# A minibinder against a HAD-IIB family hydrolase

The surface we are looking at belongs to a HAD-IIB family hydrolase from Coprobacillaceae. The binder covered an exposed strand edge, a neighbouring helix and the largely hydrophobic patch between them.

The target sequence, possibly a single domain: MKAFASDLDGTLVFDRKVKDKDKEAIHMFQKKNMFGVYTGRPICSLFDIEDISFDFYIVSSGALLLDRNKKMIEEHIIDKNLAKDIFNYYINKATIIVQTDDLHHFYATGYYNNPLLTLIDSFEDIGDLKVYSISLVFDTNKEAASYVLDVNERYPLLSGYQNNNSIDIVVKGVSKGTGVKAMKKHLNADEMLGIGDSYNDLPLFKASDYSFTFHSSATQNVI

The starting minibinder, 63 residues long: MSALALLRAPRRRYGPIGRRIAREHARGRRHIELDDSDVSQAGVLYYFLIQSDPRAYRALVRS

Predicted complex (target, then binder):
Amino acid sequence: MKAFASDLDGTLVFDRKVKDKDKEAIHMFQKKNMFGVYTGRPICSLFDIEDISFDFYIVSSGALLLDRNKKMIEEHIIDKNLAKDIFNYYINKATIIVQTDDLHHFYATGYYNNPLLTLIDSFEDIGDLKVYSISLVFDTNKEAASYVLDVNERYPLLSGYQNNNSIDIVVKGVSKGTGVKAMKKHLNADEMLGIGDSYNDLPLFKASDYSFTFHSSATQNVI
Amino acid sequence: MSALALLRAPRRRYGPIGRRIAREHARGRRHIELDDSDVSQAGVLYYFLIQSDPRAYRALVRS
Repeated sequence: MKAFASDLDGTLVFDRKVKDKDKEAIHMFQKKNMFGVYTGRPICSLFDIEDISFDFYIVSSGALLLDRNKKMIEEHIIDKNLAKDIFNYYINKATIIVQTDDLHHFYATGYYNNPLLTLIDSFEDIGDLKVYSISLVFDTNKEAASYVLDVNERYPLLSGYQNNNSIDIVVKGVSKGTGVKAMKKHLNADEMLGIGDSYNDLPLFKASDYSFTFHSSATQNVI
Repeated sequence: MSALALLRAPRRRYGPIGRRIAREHARGRRHIELDDSDVSQAGVLYYFLIQSDPRAYRALVRS
């Protein structure tokens, strides 16, 4: 039995839709194999795709692994004191997004055009929710790049990964790669196949037995 | 129509991408960067489906 993990947005899903030929191929593959998704999205932001049932989910950048029923398999929770310290330190330097175990909302210090947004101005608004990841959103890719080393040096128990103009922060050592490896083991799959949209999915590609990207010449030049 | 015939129906559509994957895997390359034109998840998934059918696989690599 083989397992296939695809990046969600911009790889599998375009405008909240999946191409009909991809749906057909996924259904054929799922007759004997498993097909799931990897995403930086929080659990609340997962949406149903017409005529597709995923076999697994790797969400919050690897911090939360879910089965086909969106039930927790494995989780990696940021310590509340560390999460509060990040929030207070960066609130005046970046827009902060906090991903939790809330099934209905994600939390941010800035406006996004997303109906699941809950706007917050203090970390106390998170309450007793589990924190899976924190994203720091800057105005530019260059600004994000200038802070990624600071994040990783300041918080040795956490890992910060640059994604364009943001830094996604999770528990130390958690990545797309650890998520894929843990899911392969949980599923008892003979092979894990990975598909992503750019070099930014390198941890996924290294952890997969075989991997693929769809990219432009510009993306290829960056790698 | 047989199950084998169903597995062969997309060969004309996905043949070129499947041959490239087969070639790169034979060279030991584990990661493949695909052209973003008409490339889709379907072409990759189709390649792994036909690997279990020796007739379909031989037909792919010969065409």

The binder laid a short strand alongside the target's strand and set its second helix against the patch, with its first helix to one side. All structures and binding outcomes here came from computation, not experiment. Each mutant was built on the best design so far, the baseline, and its substitutions were carried forward only if it outranked that baseline.

## Mutant 1: H31K and Q41A

We began with two polar binder residues. His31, on the strand, hydrogen-bonded to the target's Ser211 and rested against Phe205, Phe212 and Thr213. Gln41, in the second helix, hydrogen-bonded to the target's Ser6 and Asp22 and touched Leu12 and Ile195.

Predicted affinity fell sharply, and no reliable pose emerged. Lysine lacks a flat ring and alanine cannot reach far, so either substitution could have removed an anchor.

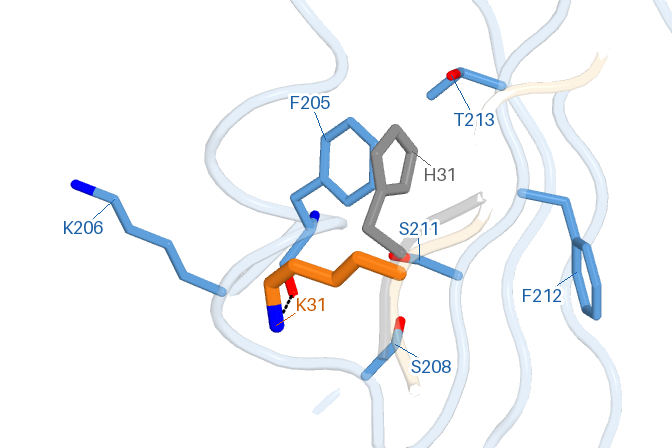
H31K near the target's Phe205, Ser211 and Thr213, with the old side chain gray, the new one orange and target residues blue. In every panel, a dashed line is a polar contact in that particular model; the description keeps to bonds found in a majority of the models.

## Mutant 2: I32Y and L49F

The binder's Ile32 paired its backbone with the target's Ser211 and Thr213 while its side chain lay on Phe212. Leu49, in the second helix, touched the target's Met28.

This mutant came out far behind in the prediction, with its placement uncertain. Aromatic bulk may have crowded the interface, though the two effects could not be separated.

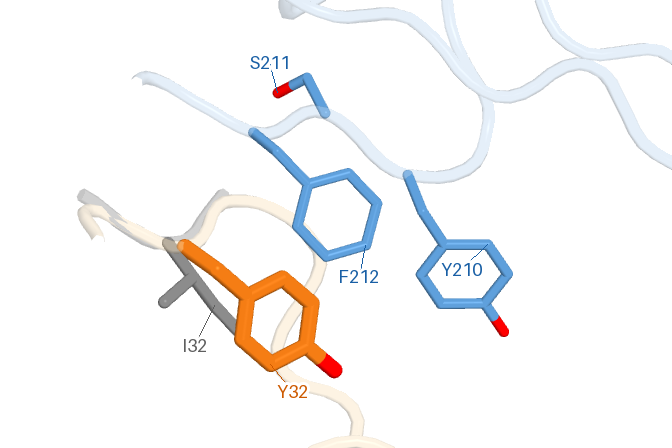
I32Y beside the target's Tyr210, Ser211 and Phe212.

## Mutant 3: I21L and Q41N

Ile21, in the binder's first helix, leaned on the target's Phe212, and Gln41 reached to the target's Ser6.

By the model, the mutant was less likely to bind, and it had no dependable pose. Asparagine keeps the amide but is one carbon shorter, perhaps too short here. The differently branched leucine may also have contributed.

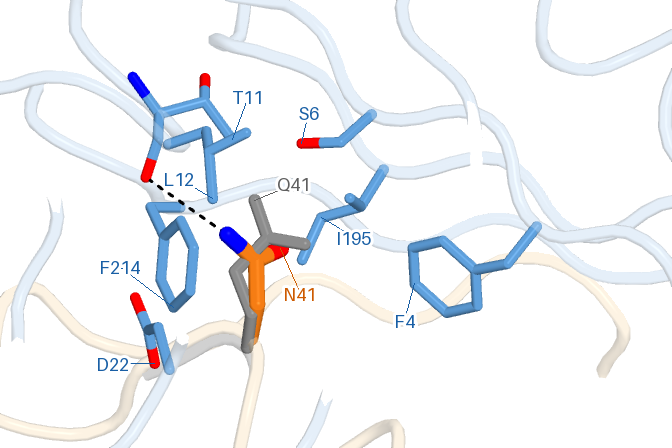
Q41N among the target's Ser6, Leu12, Asp22 and Ile195.

## Mutant 4: R30I

Arg30, just before the binder's strand, hydrogen-bonded to the backbone of the target's Ser208 and Asp209, and paired its own backbone with Ser211.

The substitution was predicted to be damaging. Isoleucine kept the backbone pairing and touched the target's Tyr210, but lost the other bonds. A new salt bridge from the binder's Asp53 to the target's Lys32 apparently did not compensate for losing a long, polar side chain.

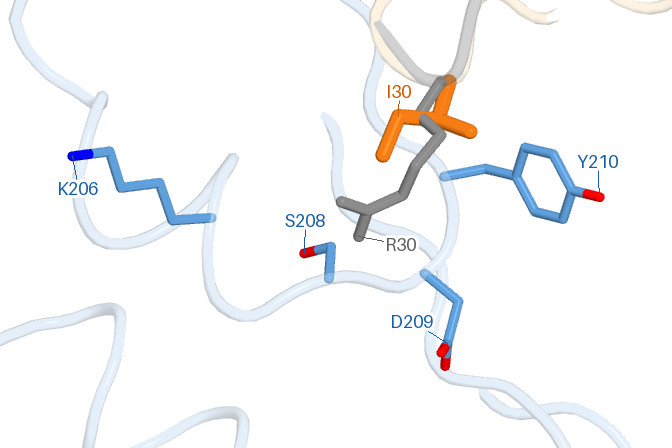
R30I near the target's Ser208, Asp209 and Tyr210.

## Mutant 5: D36S and L45V

The binder's loop residue Asp36 touched the target's His215. Leu45, in the second helix, sat among the target's Phe4, Ala25, Ile26, Phe29 and Phe35.

Predicted affinity dropped, and the model could not settle on a complex. Valine might underfill that pocket and is less suited to helices, although the serine could share the blame.

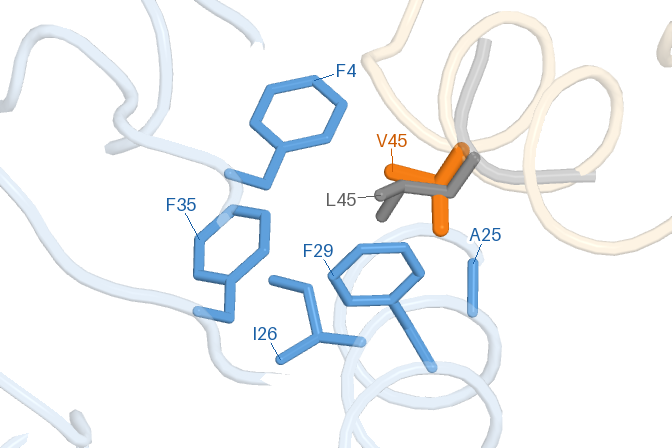
L45V among the target's Phe4, Ala25, Ile26, Phe29 and Phe35.

## Mutant 6: A42V

Ala42, early in the binder's second helix, touched the target's Lys21 and made a backbone hydrogen bond to Asp22.

The mutant came out behind in the prediction. Valine kept both interactions and also pressed against Asp22, while the binder's Phe48 picked up the target's Tyr210. More contact did not help, possibly because a branched side chain fitted poorly so close to the target.

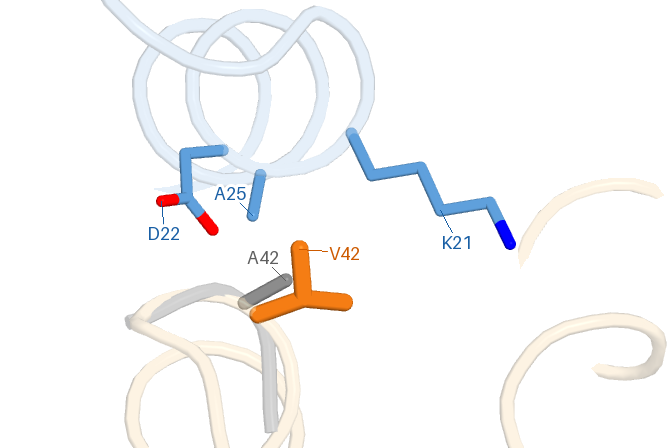
A42V facing the target's Lys21, Asp22 and Ala25.

## Mutant 7: I32M and L45F

Here we returned to the binder's Ile32, on the target's Phe212, and Leu45, in the hydrophobic pocket.

Together the substitutions were predicted to be damaging. Methionine preserved the strand contacts, but phenylalanine lost the target's Phe29. The binder's Gln51 gained the target's Lys2, while its Val39, Ser40 and Gln41 lost their respective links to Phe214, Asp22 and Ser6. That pattern suggested an oversized ring nudging the helix, though L45F was not tested alone.

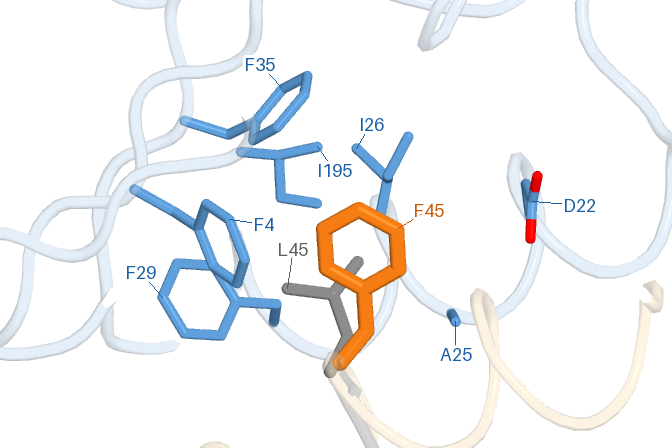
L45F surrounded by the target's Phe4, Ile26, Phe29 and Phe35.

## Mutant 8: D36E and L49F

This mutant enlarged the binder's Asp36, beside the target's His215, and Leu49, beside Met28.

Its predicted affinity was lower. Glutamate shifted to the target's Phe214, and phenylalanine stayed on Met28; these contacts offered no clear explanation. Still, L49F allowed a pose here, hinting that I32Y was the more disruptive substitution in mutant 2.

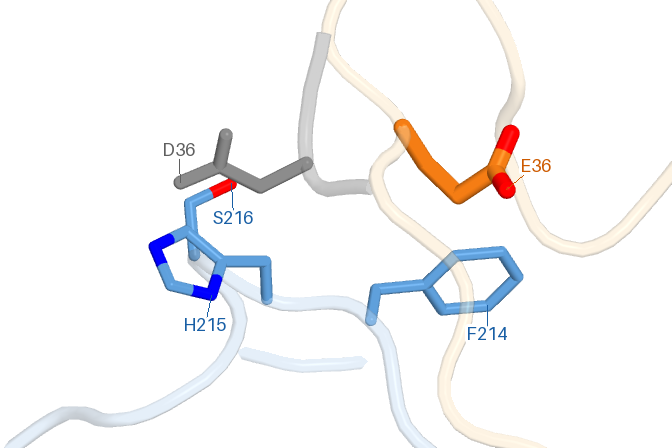
D36E near the target's Phe214, His215 and Ser216.

## Mutant 9: Q51A and S52D

Late in the binder's second helix, Gln51 only grazed the target's Lys2, and Ser52 had no lasting contact.

The pair was predicted to be advantageous and entered the baseline. Asp52 formed a salt bridge with Lys2, Ala51 stayed clear of the target, and the binder's Phe48 gained the target's Tyr210. Charge pairing was a plausible reason, although the alanine may have helped by favoring the helix.

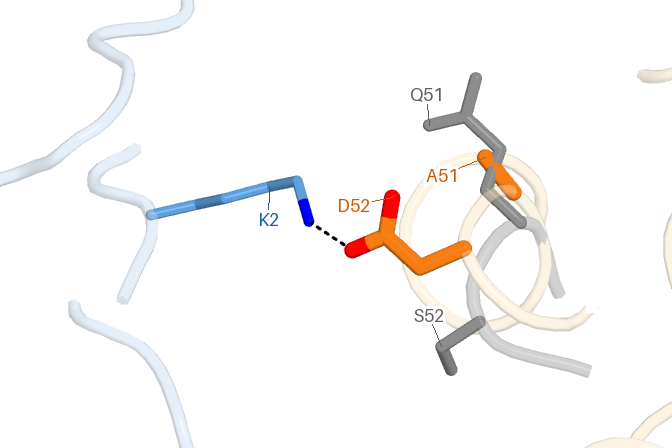
S52D and Q51A near the target's Lys2.

## Mutant 10: P10N

Pro10 sat in the binder's first helix, with no persistent target contact.

Predicted affinity rose substantially, and P10N joined the baseline. Asparagine made no persistent contact either, so the interface did not explain the gain. Proline lacks the backbone NH that helices use for hydrogen bonding, and replacing it may have steadied the binder's fold.

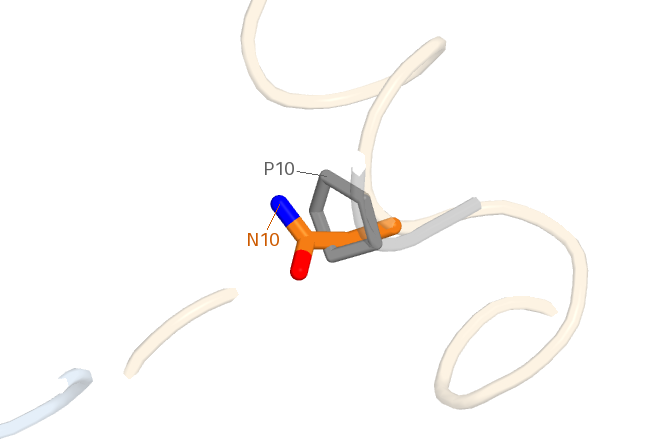
P10N, with no target residue close enough to be drawn.

## Mutant 11: Y14F and R30M

Tyr14, in the binder's first helix, brushed the target's Lys21. In this baseline, Arg30 lay against the target's Asp209 and Tyr210.

The model judged this mutant much less likely to bind. Phe14 made no stable contact, and Met30 kept Tyr210 and the backbone pairing but lost Asp209. Removing a positive charge beside that acid may have hurt, as may removing the tyrosine hydroxyl.

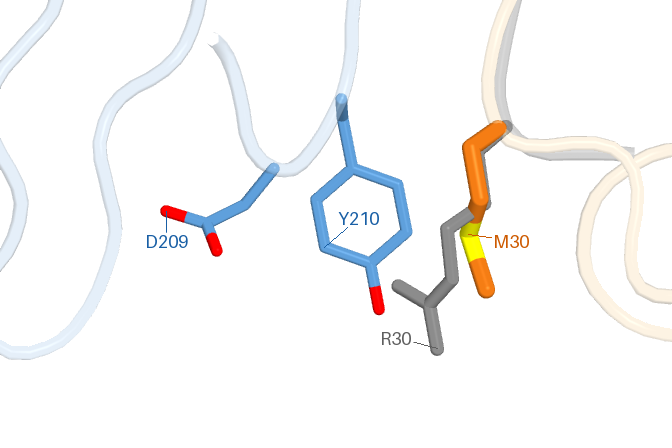
R30M beside the target's Asp209 and Tyr210.

## Mutant 12: A3E

Ala3, near the binder's amino terminus, had no regular contact with the target.

The glutamate version came out behind in the prediction. It also stayed out of contact, leaving the result unexplained.

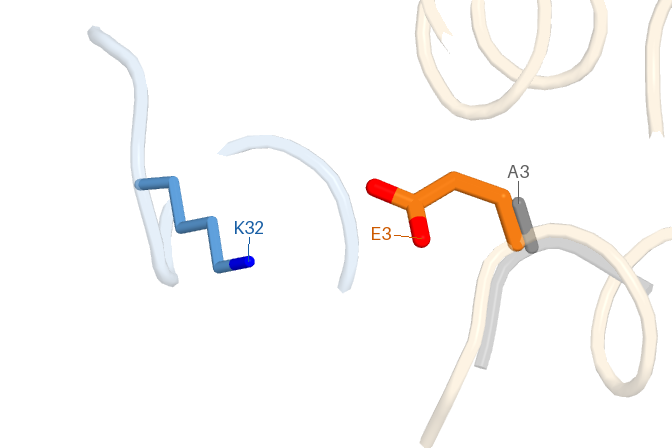
A3E and the target's Lys32.

## Mutant 13: I21V and R30Y

These substitutions replaced the binder's Ile21, on the target's Phe212, and Arg30, on Asp209 and Tyr210.

They were predicted to be severely damaging. Valine still reached Phe212, while tyrosine kept Tyr210 and the backbone pairing but lost Asp209. Every neutral replacement for Arg30 had lost that contact, suggesting a role for its charge, although only R30I was tested alone.

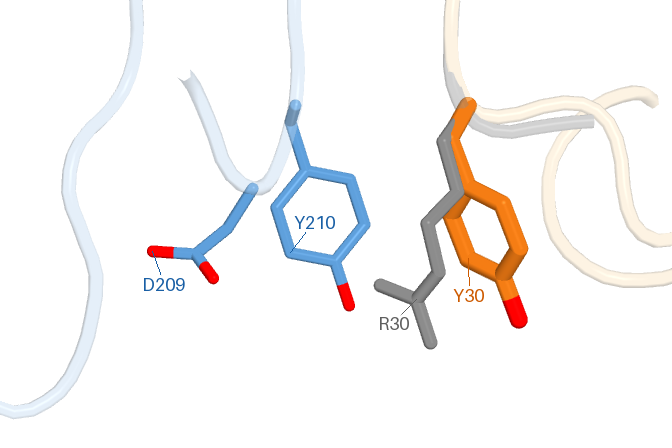
R30Y next to the target's Asp209 and Tyr210.

## Mutant 14: D38I and A42P

In this baseline, the binder's loop residue Asp38 formed salt bridges with the target's Lys19 and Lys21. Ala42 offered its backbone to the target's Asp22.

Predicted affinity fell steeply, and no trustworthy pose was found. Isoleucine cannot form salt bridges and proline cannot donate a backbone hydrogen bond, so either loss could have mattered.

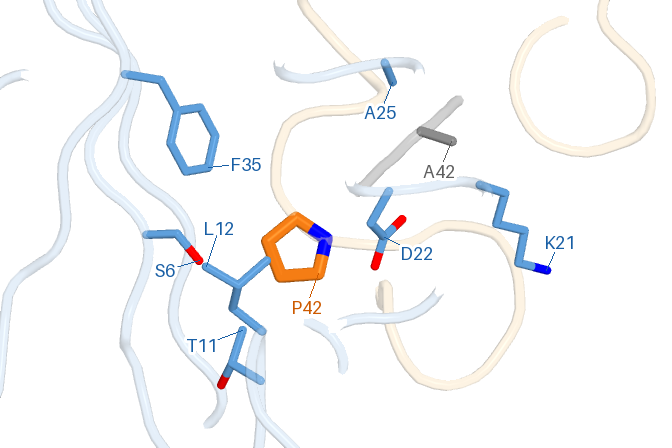
A42P laid onto the baseline's pose, near the target's Lys21, Asp22 and Ala25.

## Mutant 15: V44N

Val44, in the binder's second helix, nestled against the target's Phe4 and Phe212.

With this single substitution, the design was far less likely to bind, by the model, and could not be placed convincingly. Burying an amide between aromatic rings probably cost it water without supplying hydrogen-bond partners.

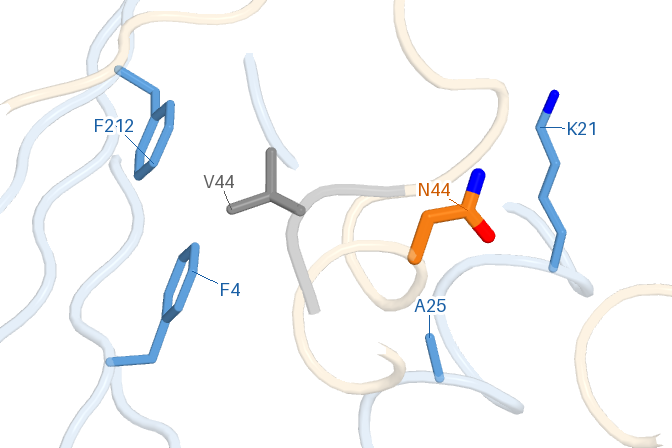
V44N laid onto the baseline's pose, near the target's Phe4 and Phe212.

## Mutant 16: L6I and F48I

Leu6, in the binder's first helix, skimmed the target's Met28. Phe48, in the second, touched the target's Lys2, Leu193, Tyr210 and Phe212.

This mutant came out ahead in the prediction and became the baseline. Ile48 kept Leu193 and traded its other partners for Phe4 and Phe29. Ile6 settled against Met28, as did the binder's Met1 and Tyr46. The binder's His31 lost its bond to the target's Ser211 backbone, and Val39 lost the target's Thr11. Better hydrophobic fit may have outweighed these losses, but neither substitution was isolated.

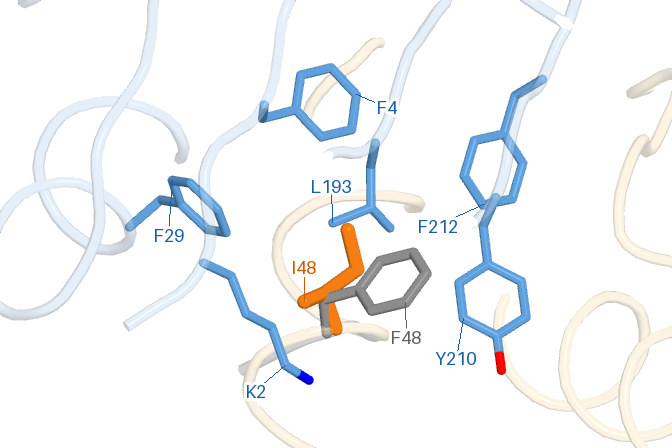
F48I among the target's Phe4, Phe29, Leu193 and Phe212.

## What the target wants

The best design carried L6I, P10N, F48I, Q51A and S52D, and came out far ahead of the start in the prediction, with a confidently modelled interface.

Its sequence: MSALAILRANRRRYGPIGRRIAREHARGRRHIELDDSDVSQAGVLYYILIADDPRAYRALVRS

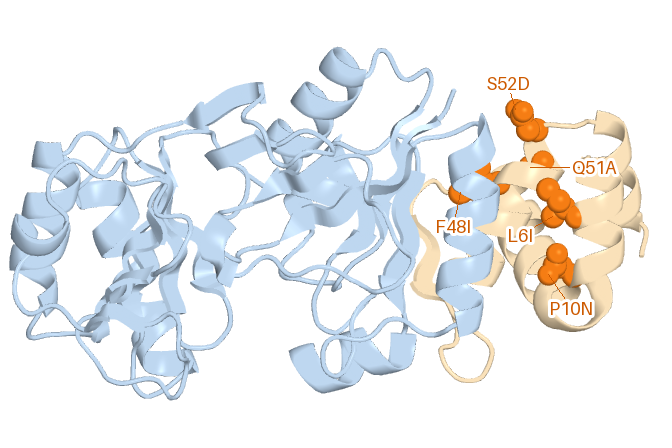
The final complex, with the target pale blue, the binder pale orange and side chains that differ from the start as orange spheres.

The predictions favored a binder strand pairing through Arg30, Ile32 and Leu34 with the target's Ser211, Thr213 and His215, with His31 against Phe205. Beside it, they favored aliphatic side chains at binder positions 44, 45 and 48 on the patch around the target's Phe4, Phe29 and Phe212, and leucine at 49 against Met28.

The preferred polar residues were Gln41, reaching the target's Ser6, and aspartates at 38 and 52, near target lysines. A small Ala42 suited the close approach to the target's Asp22.

The predictions argued against a polar residue at binder position 44, branching at 42, neutral replacements for Arg30 and proline at 10. More tentatively, since these substitutions came in pairs, they discouraged shortening Gln41, resizing Leu45 or putting an aromatic ring at 32.